The target, a DUF7734 domain-containing protein from an unclassified Synechococcus: MVSELLDRLEEISRSRPDRVLRLTGDLPGDSGMEPFELLIFRGFSSSVSHPTGFDPDQPALPESARLEAAELLQGPLNPAAEQRLAGPMEPQLLLDPARWG

The starting minibinder: SPSIFDRLKEKFEEKADEFAKNKEAGLDFVRELKKAFDPNSPAARRGLLELKIMAEMYGGNIPKELLKRLFDRMEAIYRSQ

The two are predicted to dock like this:
């Protein structure tokens, strides 16, 4: 499930405070499927493409979201010069903490 | 008289570029912003945490459009309480 995958990735992210995980894919919007981008840093997931409600009881992504790719980035982020350490790859592969370097 | 939040909104509009480019200035502003919210509001706590996390994640390189969107969400939380 999307929520279980996110919870596990967030747990690994907490142990790797020097890494930013970018998740990309699509989710349903008002006019069909829309691209999304989620960043996970120090165990916190933040949507940079779809400002979500601040209701902590709502998940970061709906279960209808389609996760397509994950990229592991060196923190802190510089948008003009990102350092990609791994990916794009299937997000499930990053459930192995050894892949976080 | 203007609310604490309205004074902080004016400060954000004046200094957003500084907050986006200077991690410590941004974190100081988040601490001030917290004073305008109910400490028991789960929405406020999540929004303030997200601002703090973004300042730390980007260091001194927060995209200004993102910072504006995050602040606008805090304003929506404030107006709904």
């Amino acid at each position: 499930m999307v929520s279980e995958l996110l919870d596990r990735l967030e747990e690994i992210s907490r142990s790797r405070p020097d890494r930013v995980l970018r998740l990309t894919g699509d989710l349903p919007g008002d006019s069909g499927m829309e691209p999304f981008e989620l960043l996970i840093f120090r165990g916190f997931s933040s949507s940079v493409s779809h400002p979500t409600g601040f209701d902590p009881d709502q998940p970061a992504l709906p279960e209808s979201a389609r996760l397509e790719a994950a990229e592991l980035l060196q923190g802190p982020l510089n948008p003009a010069a990102e350092q990609r350490l791994a990916g794009p790859m299937e997000p499930q592969l990053l459930l192995d903490p050894a892949r976080w370097g | 008289s203007p609310s604490i939040f309205d004074r902080l909104k004016e400060k954000f509009e004046e200094k957003a570029d500084e907050f986006a480019k200077n991690k410590e200035a941004g974190l100081d502003f988040v601490r001030e912003l917290k004073k305008a919210f109910d400490p028991n509001s789960p929405a406020a706590r999540r929004g303030l945490l997200e601002l703090k996390i973004m300042a730390e994640m980007y260091g001194g390189n927060i995209p200004k459009e993102l910072l504006k969107r995050l602040f606008d969400r805090m304003e929506a939380i404030y107006r709904s309480q």

The site spans target strands carrying Val20, Leu39, Phe41, Phe44 and Ser46, a loop from Val48 to Asp57 that includes Phe54, and another loop around Leu77. The binder meets it with helices 3 and 4 and the loop between them. All structures and binding effects here are predicted; none is measured. Substitutions are always in the binder, and each candidate is built on and compared with the best design so far.

Keep, cut or indifferent: serine in place of Glu50, glutamine in place of Glu56 and valine in place of Leu70?

Result: Cut; predicted binding worsens greatly. Ser50 loses glutamate's hydrogen bond to target Ser46, and Gln56 trades a salt bridge with target Arg42 for a hydrogen bond. New packing by Gln56 and Val70 on target Phe41 and Phe54, respectively, apparently cannot compensate.

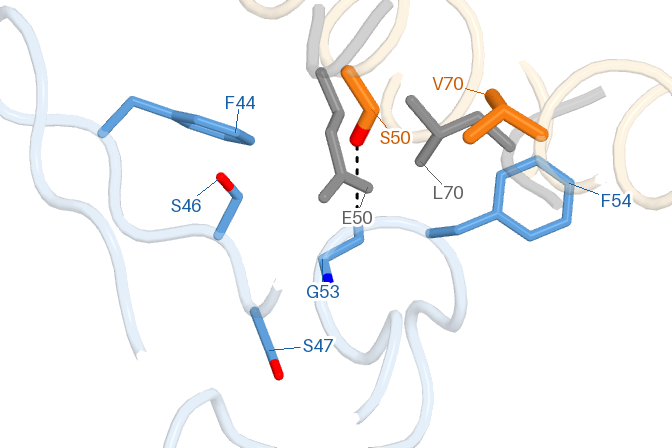
Serine in place of Glu50 and valine in place of Leu70 (old side chains gray, new orange), with target Phe44, Ser46 and Phe54 in blue. Dashes in these pictures mark polar contacts in a single prediction; only those that persist from model to model count as bonds in the text.

Do tyrosines in place of Glu50 and Ile53, with tryptophan in place of Leu70, make a stronger binder or a weaker one?

Result: A much weaker one is predicted, with no reliable placement on the target. Glu50 and Ile53 normally lie against target Phe44, where bulky rings may not fit.

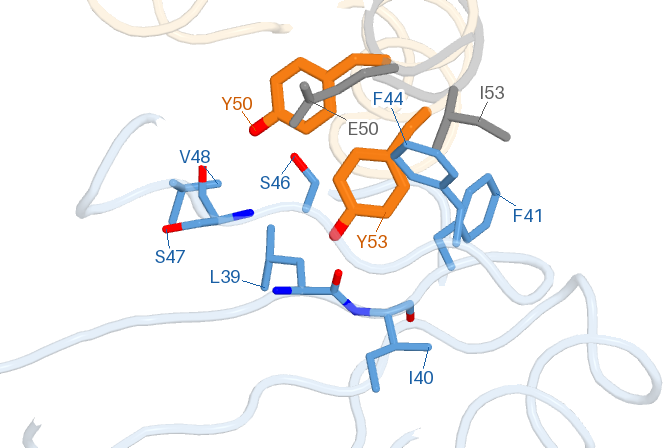
Tyrosines in place of Glu50 and Ile53, overlaid on the earlier pose near target Phe41, Phe44 and Ser46.

Which way does affinity shift with glutamines in place of Glu56 and Arg69, lysine in place of Met57 and methionine in place of Asn61?

Result: Sharply downward in the prediction, and the pose is uncertain. Met57 normally sits among target Val20, Leu39, Phe41 and Leu77, a hydrophobic patch where burying lysine's charge is probably costly.

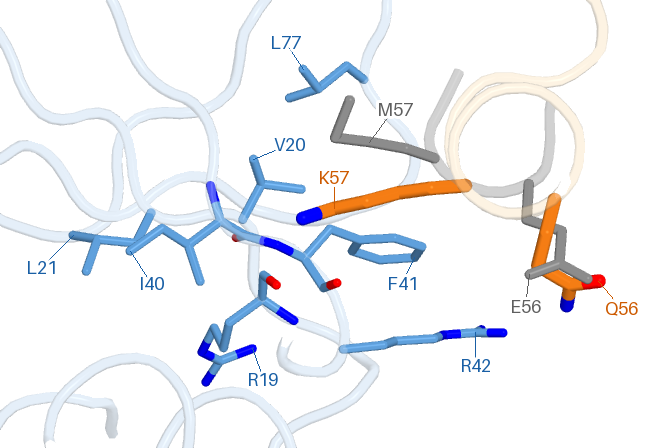
Lysine in place of Met57 and glutamine in place of Glu56, overlaid on the earlier pose near target Phe41, Arg42 and Leu77.

Does binding improve with leucine in place of Arg46 and arginine in place of Glu56?

Result: No, computed binding declines steeply, without a dependable pose. Leucine may not match Arg46's reach across target Phe44, Phe54 and Pro56, while Arg56 could repel target Arg42.

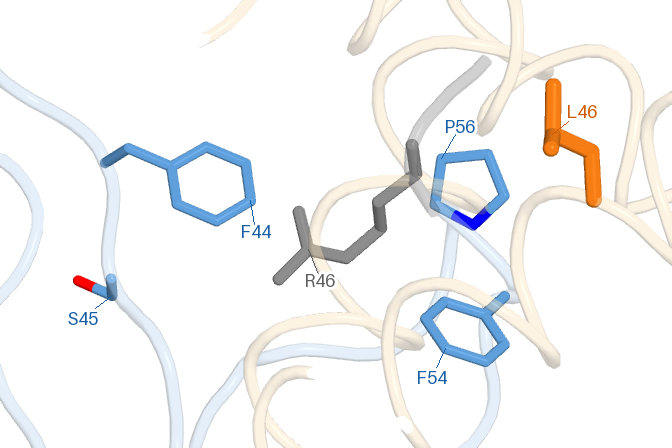
Leucine in place of Arg46, overlaid on the earlier pose near target Phe44, Phe54 and Pro56.

Would asparagine in place of Gly47, serine in place of Glu50, arginine in place of Pro63 and tryptophan in place of Met74 weaken or strengthen binding?

Result: Much weaker binding is expected. The substitutions put at risk Glu50's hydrogen bond to target Ser46 and Pro63's contact with target Pro79, but the complex is too uncertain to show a cause.

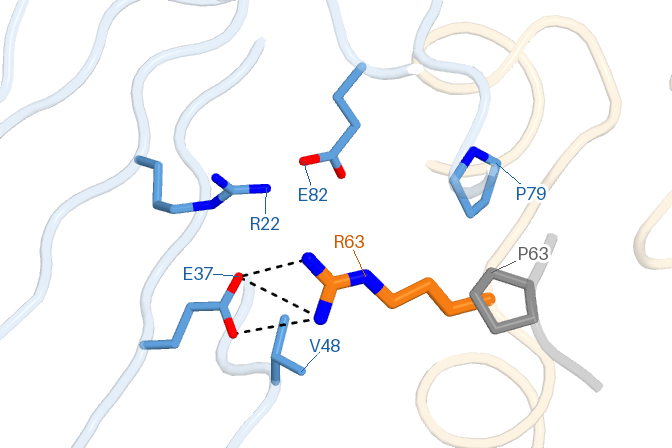
Arginine in place of Pro63, with target Arg22, Glu37 and Pro79.

What is your call on arginine in place of Ala25, isoleucine in place of Met57, serine in place of Asn61 and alanine in place of Ile77?

Result: Cut; modelled binding worsens. Ile57 loses touch with target Leu39, though binder Met54 picks it up, and Ser61 gives up target Asn78. Ala77 still meets target Phe54 but offers less nonpolar surface, so thinner packing may be responsible. Arg25 lies outside the interface.

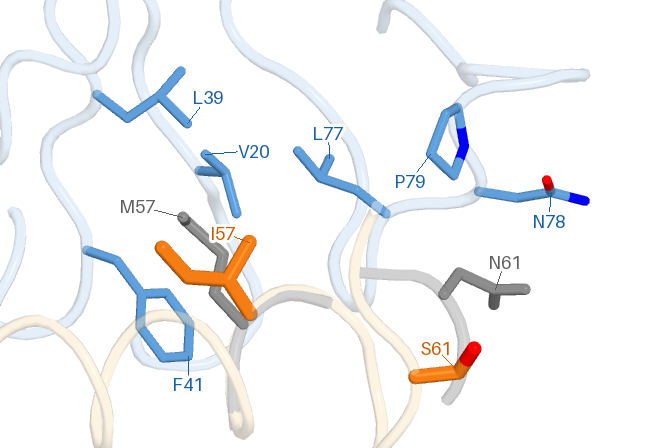
Isoleucine in place of Met57 and serine in place of Asn61, with target Leu39, Leu77 and Asn78.

Which describes the candidate with isoleucine in place of Glu56 and asparagine in place of Arg73: stronger or weaker?

Result: Stronger, by prediction, and both substitutions carry forward. Ile56 exchanges the salt bridge to target Arg42 for packing against target Phe41, a plausible partner for a nonpolar side chain. Asn73 only grazes the target loop that arginine lay against, while binder Glu50 gains a hydrogen bond to that loop's Thr52. Either substitution could account for the gain.

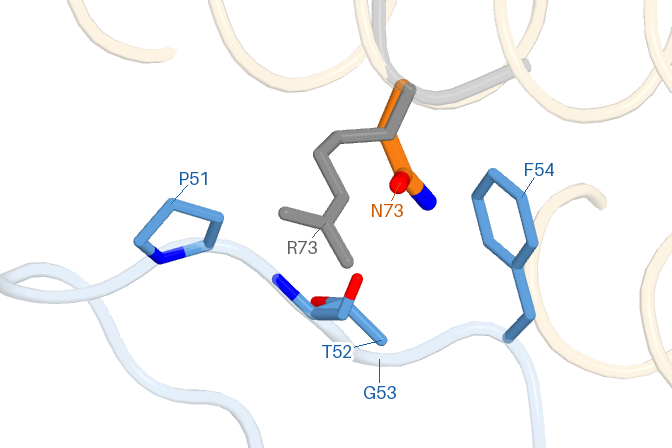
Asparagine in place of Arg73, with target Pro51, Thr52 and Phe54.

Where does affinity move with leucine in place of Gly26, lysines in place of Pro42 and Leu49, and isoleucine in place of Met57?

Result: Upward; predicted affinity rises, and all four are kept. Ile57 lets go of target Val20 but retains Leu39, Phe41 and Leu77, and binder Tyr58 now also reaches target Leu39. The lysines preserve contacts with target Pro56 and Phe44, presumably through their hydrocarbon stems; Leu26 makes no lasting contact. Ile57 also appears in an earlier losing candidate, so its own contribution is unclear.

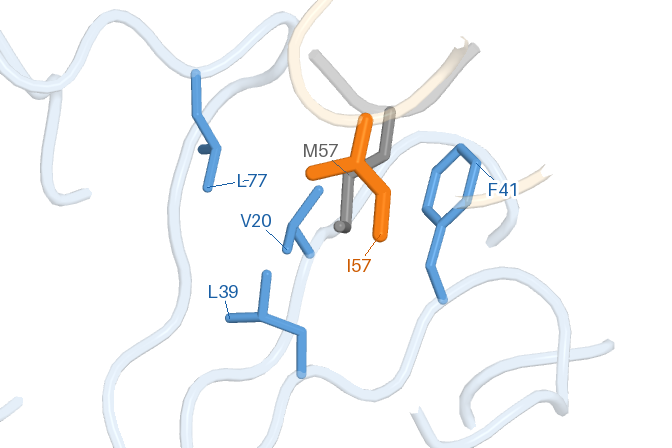
Isoleucine in place of Met57, with target Val20, Leu39, Phe41 and Leu77.

Is binding better with asparagine in place of Met54, leucine in place of Tyr58, histidine in place of Asn61 and tyrosine in place of Ile77?

Result: No, predicted binding is far poorer. Asn54 hydrogen-bonds to target Ser46 but loses methionine's packing, and Leu58 keeps target Leu77 while losing Leu39 and Pro79. Less of the hydrophobic surface seems to be covered.

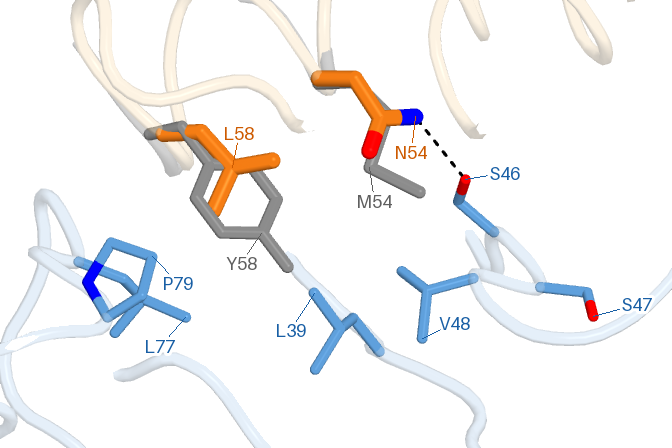
Leucine in place of Tyr58 and asparagine in place of Met54, with target Leu39, Ser46, Leu77 and Pro79.

Would proline in place of Lys42, threonine in place of Ile57 and arginine in place of Asn73 give weaker or stronger binding?

Result: Far weaker, as computed, although Arg73 hydrogen-bonds to the backbone of target Thr52 and Gly53. Pro42 only brushes target Pro56, and Thr57 brings a hydroxyl among target Val20, Phe41 and Leu77, probably a poor setting for it.

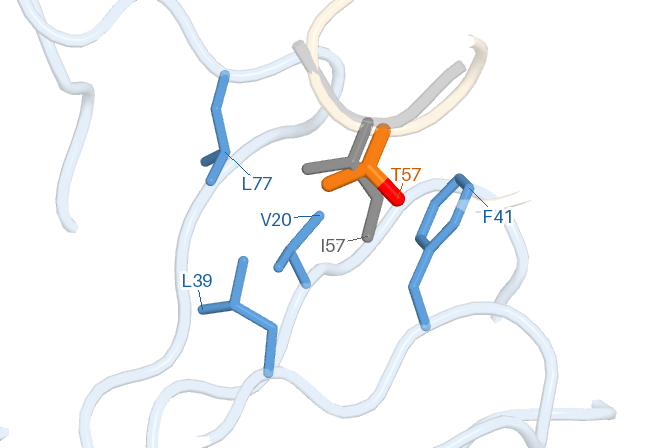
Threonine in place of Ile57, with target Val20, Leu39, Phe41 and Leu77.

Keep, cut or indifferent: glutamate in place of Ile56 and proline in place of Ile62?

Result: Cut; expected binding worsens markedly. Glu56 regains the salt bridge with target Arg42 at the expense of packing on Phe41. Pro62 has no stable target contact but may distort the binder's loop, since neighbouring Asn61 leaves target Asn78.

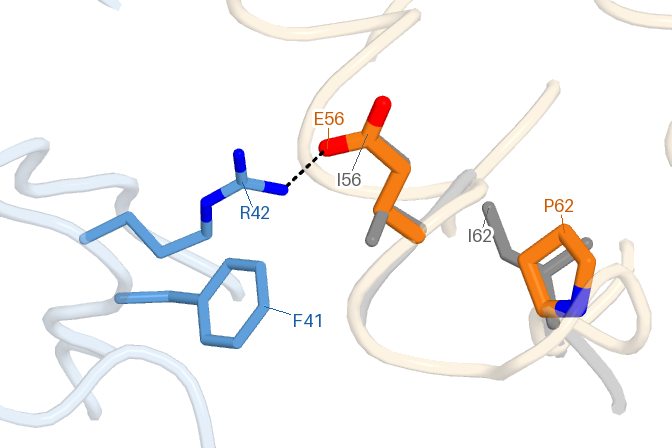
Glutamate in place of Ile56 and proline in place of Ile62, with target Phe41 and Arg42.

Is the binder stronger or weaker with histidine in place of Arg46 and glutamines in place of Tyr58 and Asn61?

Result: Much weaker in the model, which finds no convincing arrangement. Histidine may be too short for Arg46's hydrogen bond to the target Asp55 backbone, and glutamine lacks Tyr58's broad ring for covering target Leu39, Leu77 and Pro79.

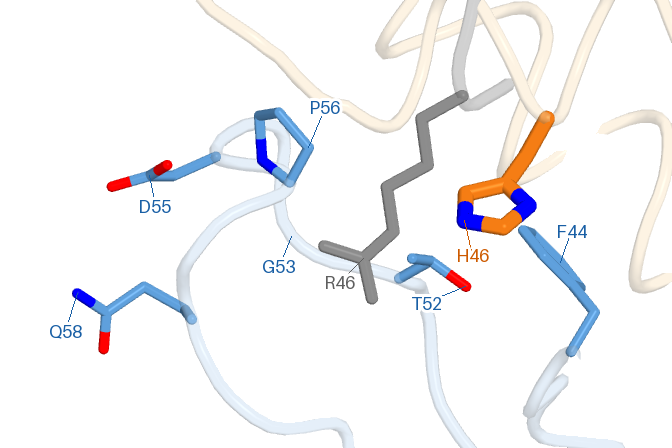
Histidine in place of Arg46, overlaid on the earlier pose near target Phe44, Asp55 and Pro56.

In which direction do valine in place of Lys42, tyrosine in place of Ile57 and leucine in place of Ile77 shift affinity?

Result: Downward; predicted affinity drops greatly. Tyrosine may overfill the space beside target Leu39, Phe41 and Leu77, though no trustworthy pose confirms this.

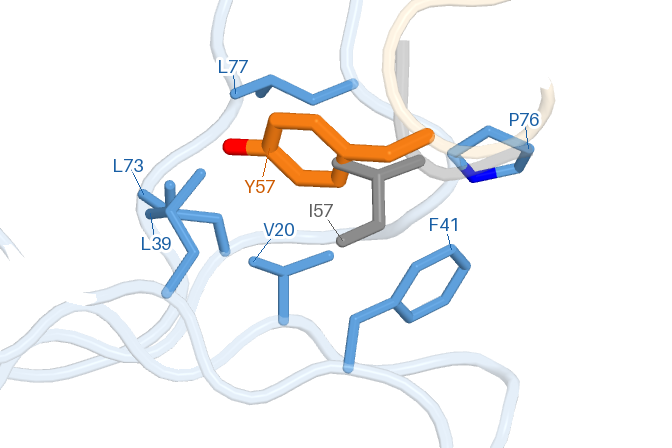
Tyrosine in place of Ile57, with target Leu39, Phe41 and Leu77.

Do aspartate in place of Glu50, glutamine in place of Ile77 and methionine in place of Ser80 improve binding?

Result: No, modelled binding declines. The shorter Asp50 bonds to target Ser46 but misses Phe44 and Thr52. Gln77 adds a hydrogen bond to the target Thr52 backbone, and Met80 finds no regular partner. Binder Lys42, Ala43 and Arg46 each lose packing, which the new polar contacts apparently do not repay.

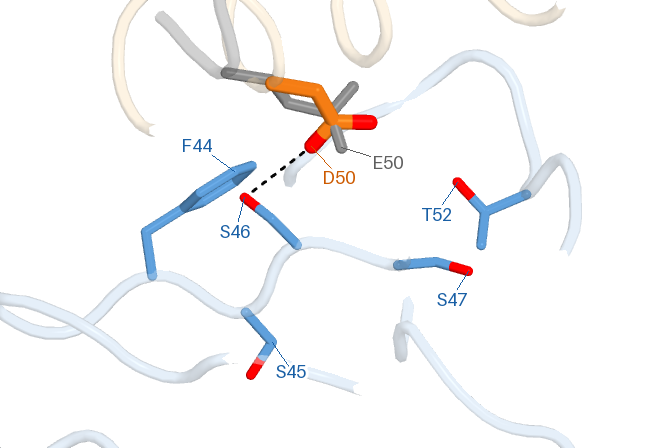
Aspartate in place of Glu50, with target Phe44, Ser46 and Thr52.

Would the candidate with leucines in place of Ile62 and Lys64 and isoleucine in place of Ser80 bind more weakly or more strongly?

Result: More strongly, the prediction says, and it becomes the best design so far. Ile80, on helix 4, rests against target Phe54, which serine only skims, so better cover of that ring is a plausible reason. Neither leucine steadily touches the target, but they may help indirectly, as nearby binder Asn61 gains a hydrogen bond to the target Leu77 backbone.

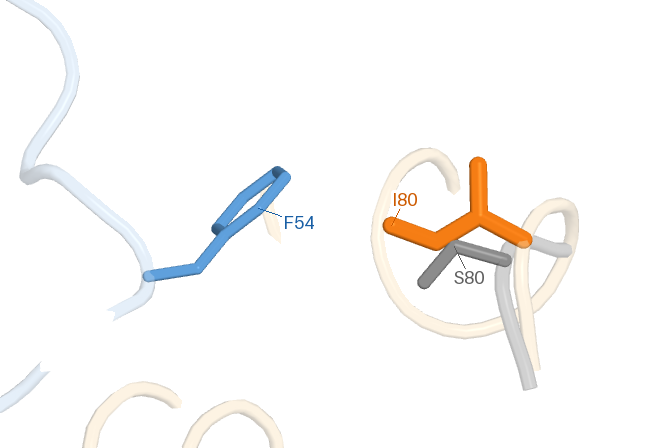
Isoleucine in place of Ser80, with target Phe54.

What is your call on methionine in place of Ile53 and leucine in place of Arg69?

Result: Cut; computed binding worsens. Met53 keeps contact with target Phe41 and Phe44. Leu69 touches target Pro51 but cannot make arginine's hydrogen bonds to the backbone of target Ser47, Val48 and His50, which seems the likelier cost.

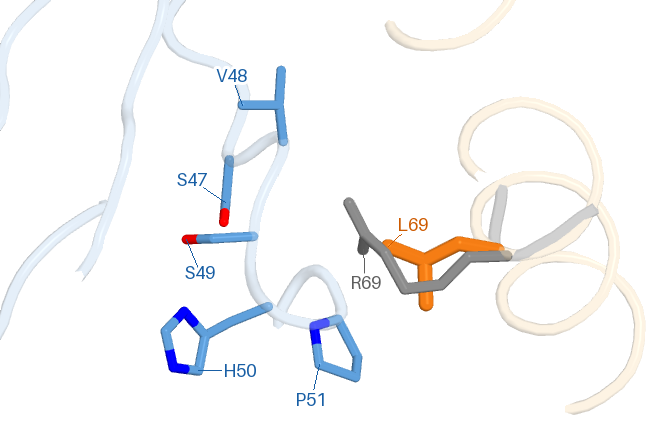
Leucine in place of Arg69, with target Ser47, Val48, His50 and Pro51.

Do phenylalanine in place of Lys49, histidine in place of Met54 and isoleucine in place of Tyr58 yield a stronger binder or a weaker one?

Result: A far weaker one is expected, and its position is unresolved. All three sit on the binding face of helix 3, where new shapes may spoil the fit against target Phe44, Ser46 and Leu77.

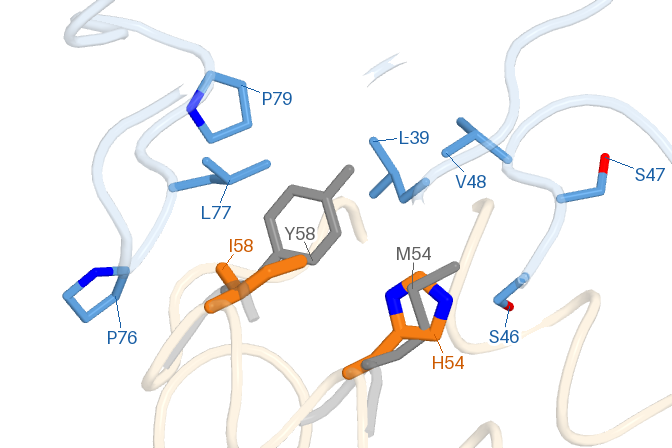
Isoleucine in place of Tyr58 and histidine in place of Met54, overlaid on the earlier pose near target Leu39, Ser46 and Leu77.

Which way does affinity go with aspartate in place of Glu50 and alanine in place of Tyr58?

Result: Steeply downward, by prediction, with no credible pose. Both side chains shrink, probably leaving position 50 short of target Thr52 and uncovering target Leu39, Leu77 and Pro79.

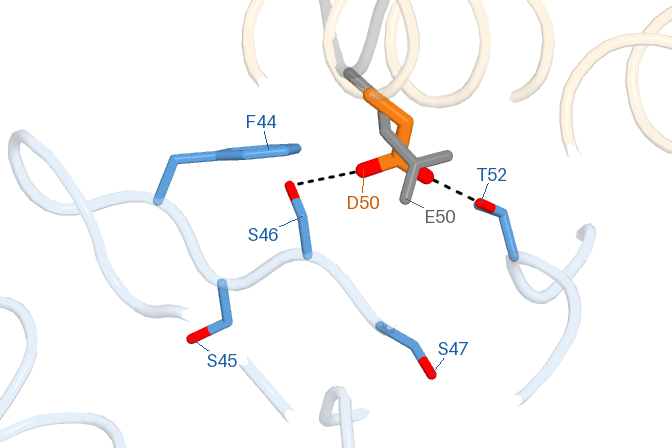
Aspartate in place of Glu50, with target Phe44, Ser46 and Thr52.

Does binding improve with glutamate in place of Met54 and valine in place of Ile57?

Result: No, predicted binding falls greatly. Glu54 hydrogen-bonds to target Ser46 but may pay for burying a charge. Val57 swaps target Leu39 for Val20, and binder Arg69 loses its bonds to the backbone of target Ser47 and His50.

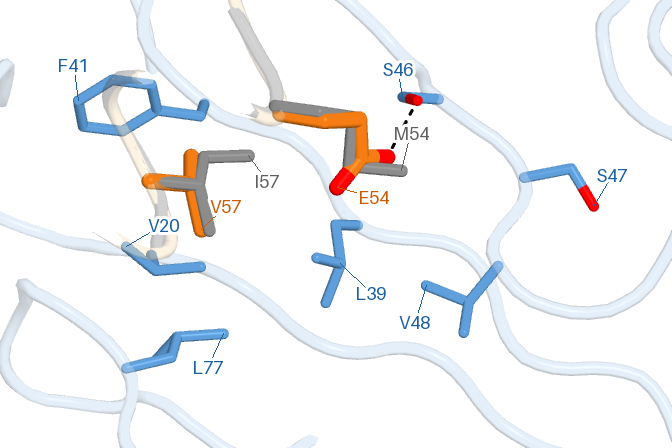
Valine in place of Ile57 and glutamate in place of Met54, with target Val20, Leu39 and Ser46.

The best design overall carries Leu26, Lys42, Lys49, Ile56, Ile57, Leu62, Leu64, Asn73 and Ile80. It is predicted to bind far better than the start, with a confidently modelled interface.

Its sequence: SPSIFDRLKEKFEEKADEFAKNKEALLDFVRELKKAFDPNSKAARRGLKELKIMAIIYGGNLPLELLKRLFDNMEAIYRIQ

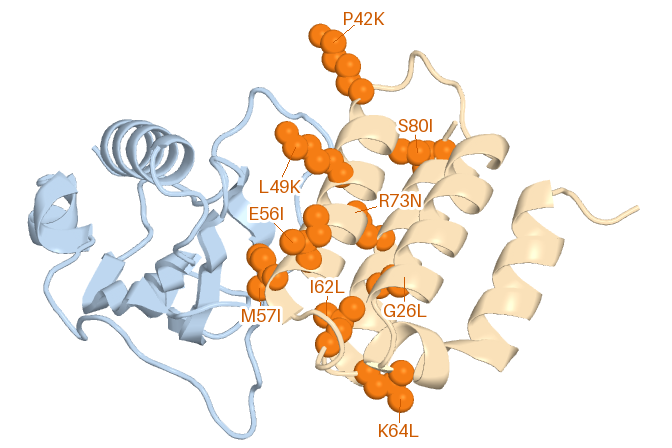
The final complex, with the target pale blue, the binder pale orange and side chains that differ from the start as orange spheres.

Every candidate combines substitutions, so preferences at single positions are inferences. On binder helix 3, the predictions favor a largely nonpolar face: isoleucines at 53, 56 and 57 and tyrosine at 58, together covering target Leu39, Phe41, Phe44, Leu77 and Pro79, with methionine at 54. On helix 4, they favor isoleucines at 77 and 80 against target Phe54. Around this packing they favor long polar side chains on the binder: Arg46 lying across target Phe44 and Pro56, Glu50 hydrogen-bonding to target Ser46 and Thr52, and Arg69 holding the target backbone at Ser47, Val48 and His50.

The predictions disfavor candidates that shorten or enlarge binder Glu50, remove the ring at 58, replace Arg46 or Arg69, or put polar or charged groups at 54 or 57. Size also seems to matter at 57, where candidates with valine and tyrosine both fare poorly. Above all, they discourage giving up nonpolar packing for an extra hydrogen bond or salt bridge.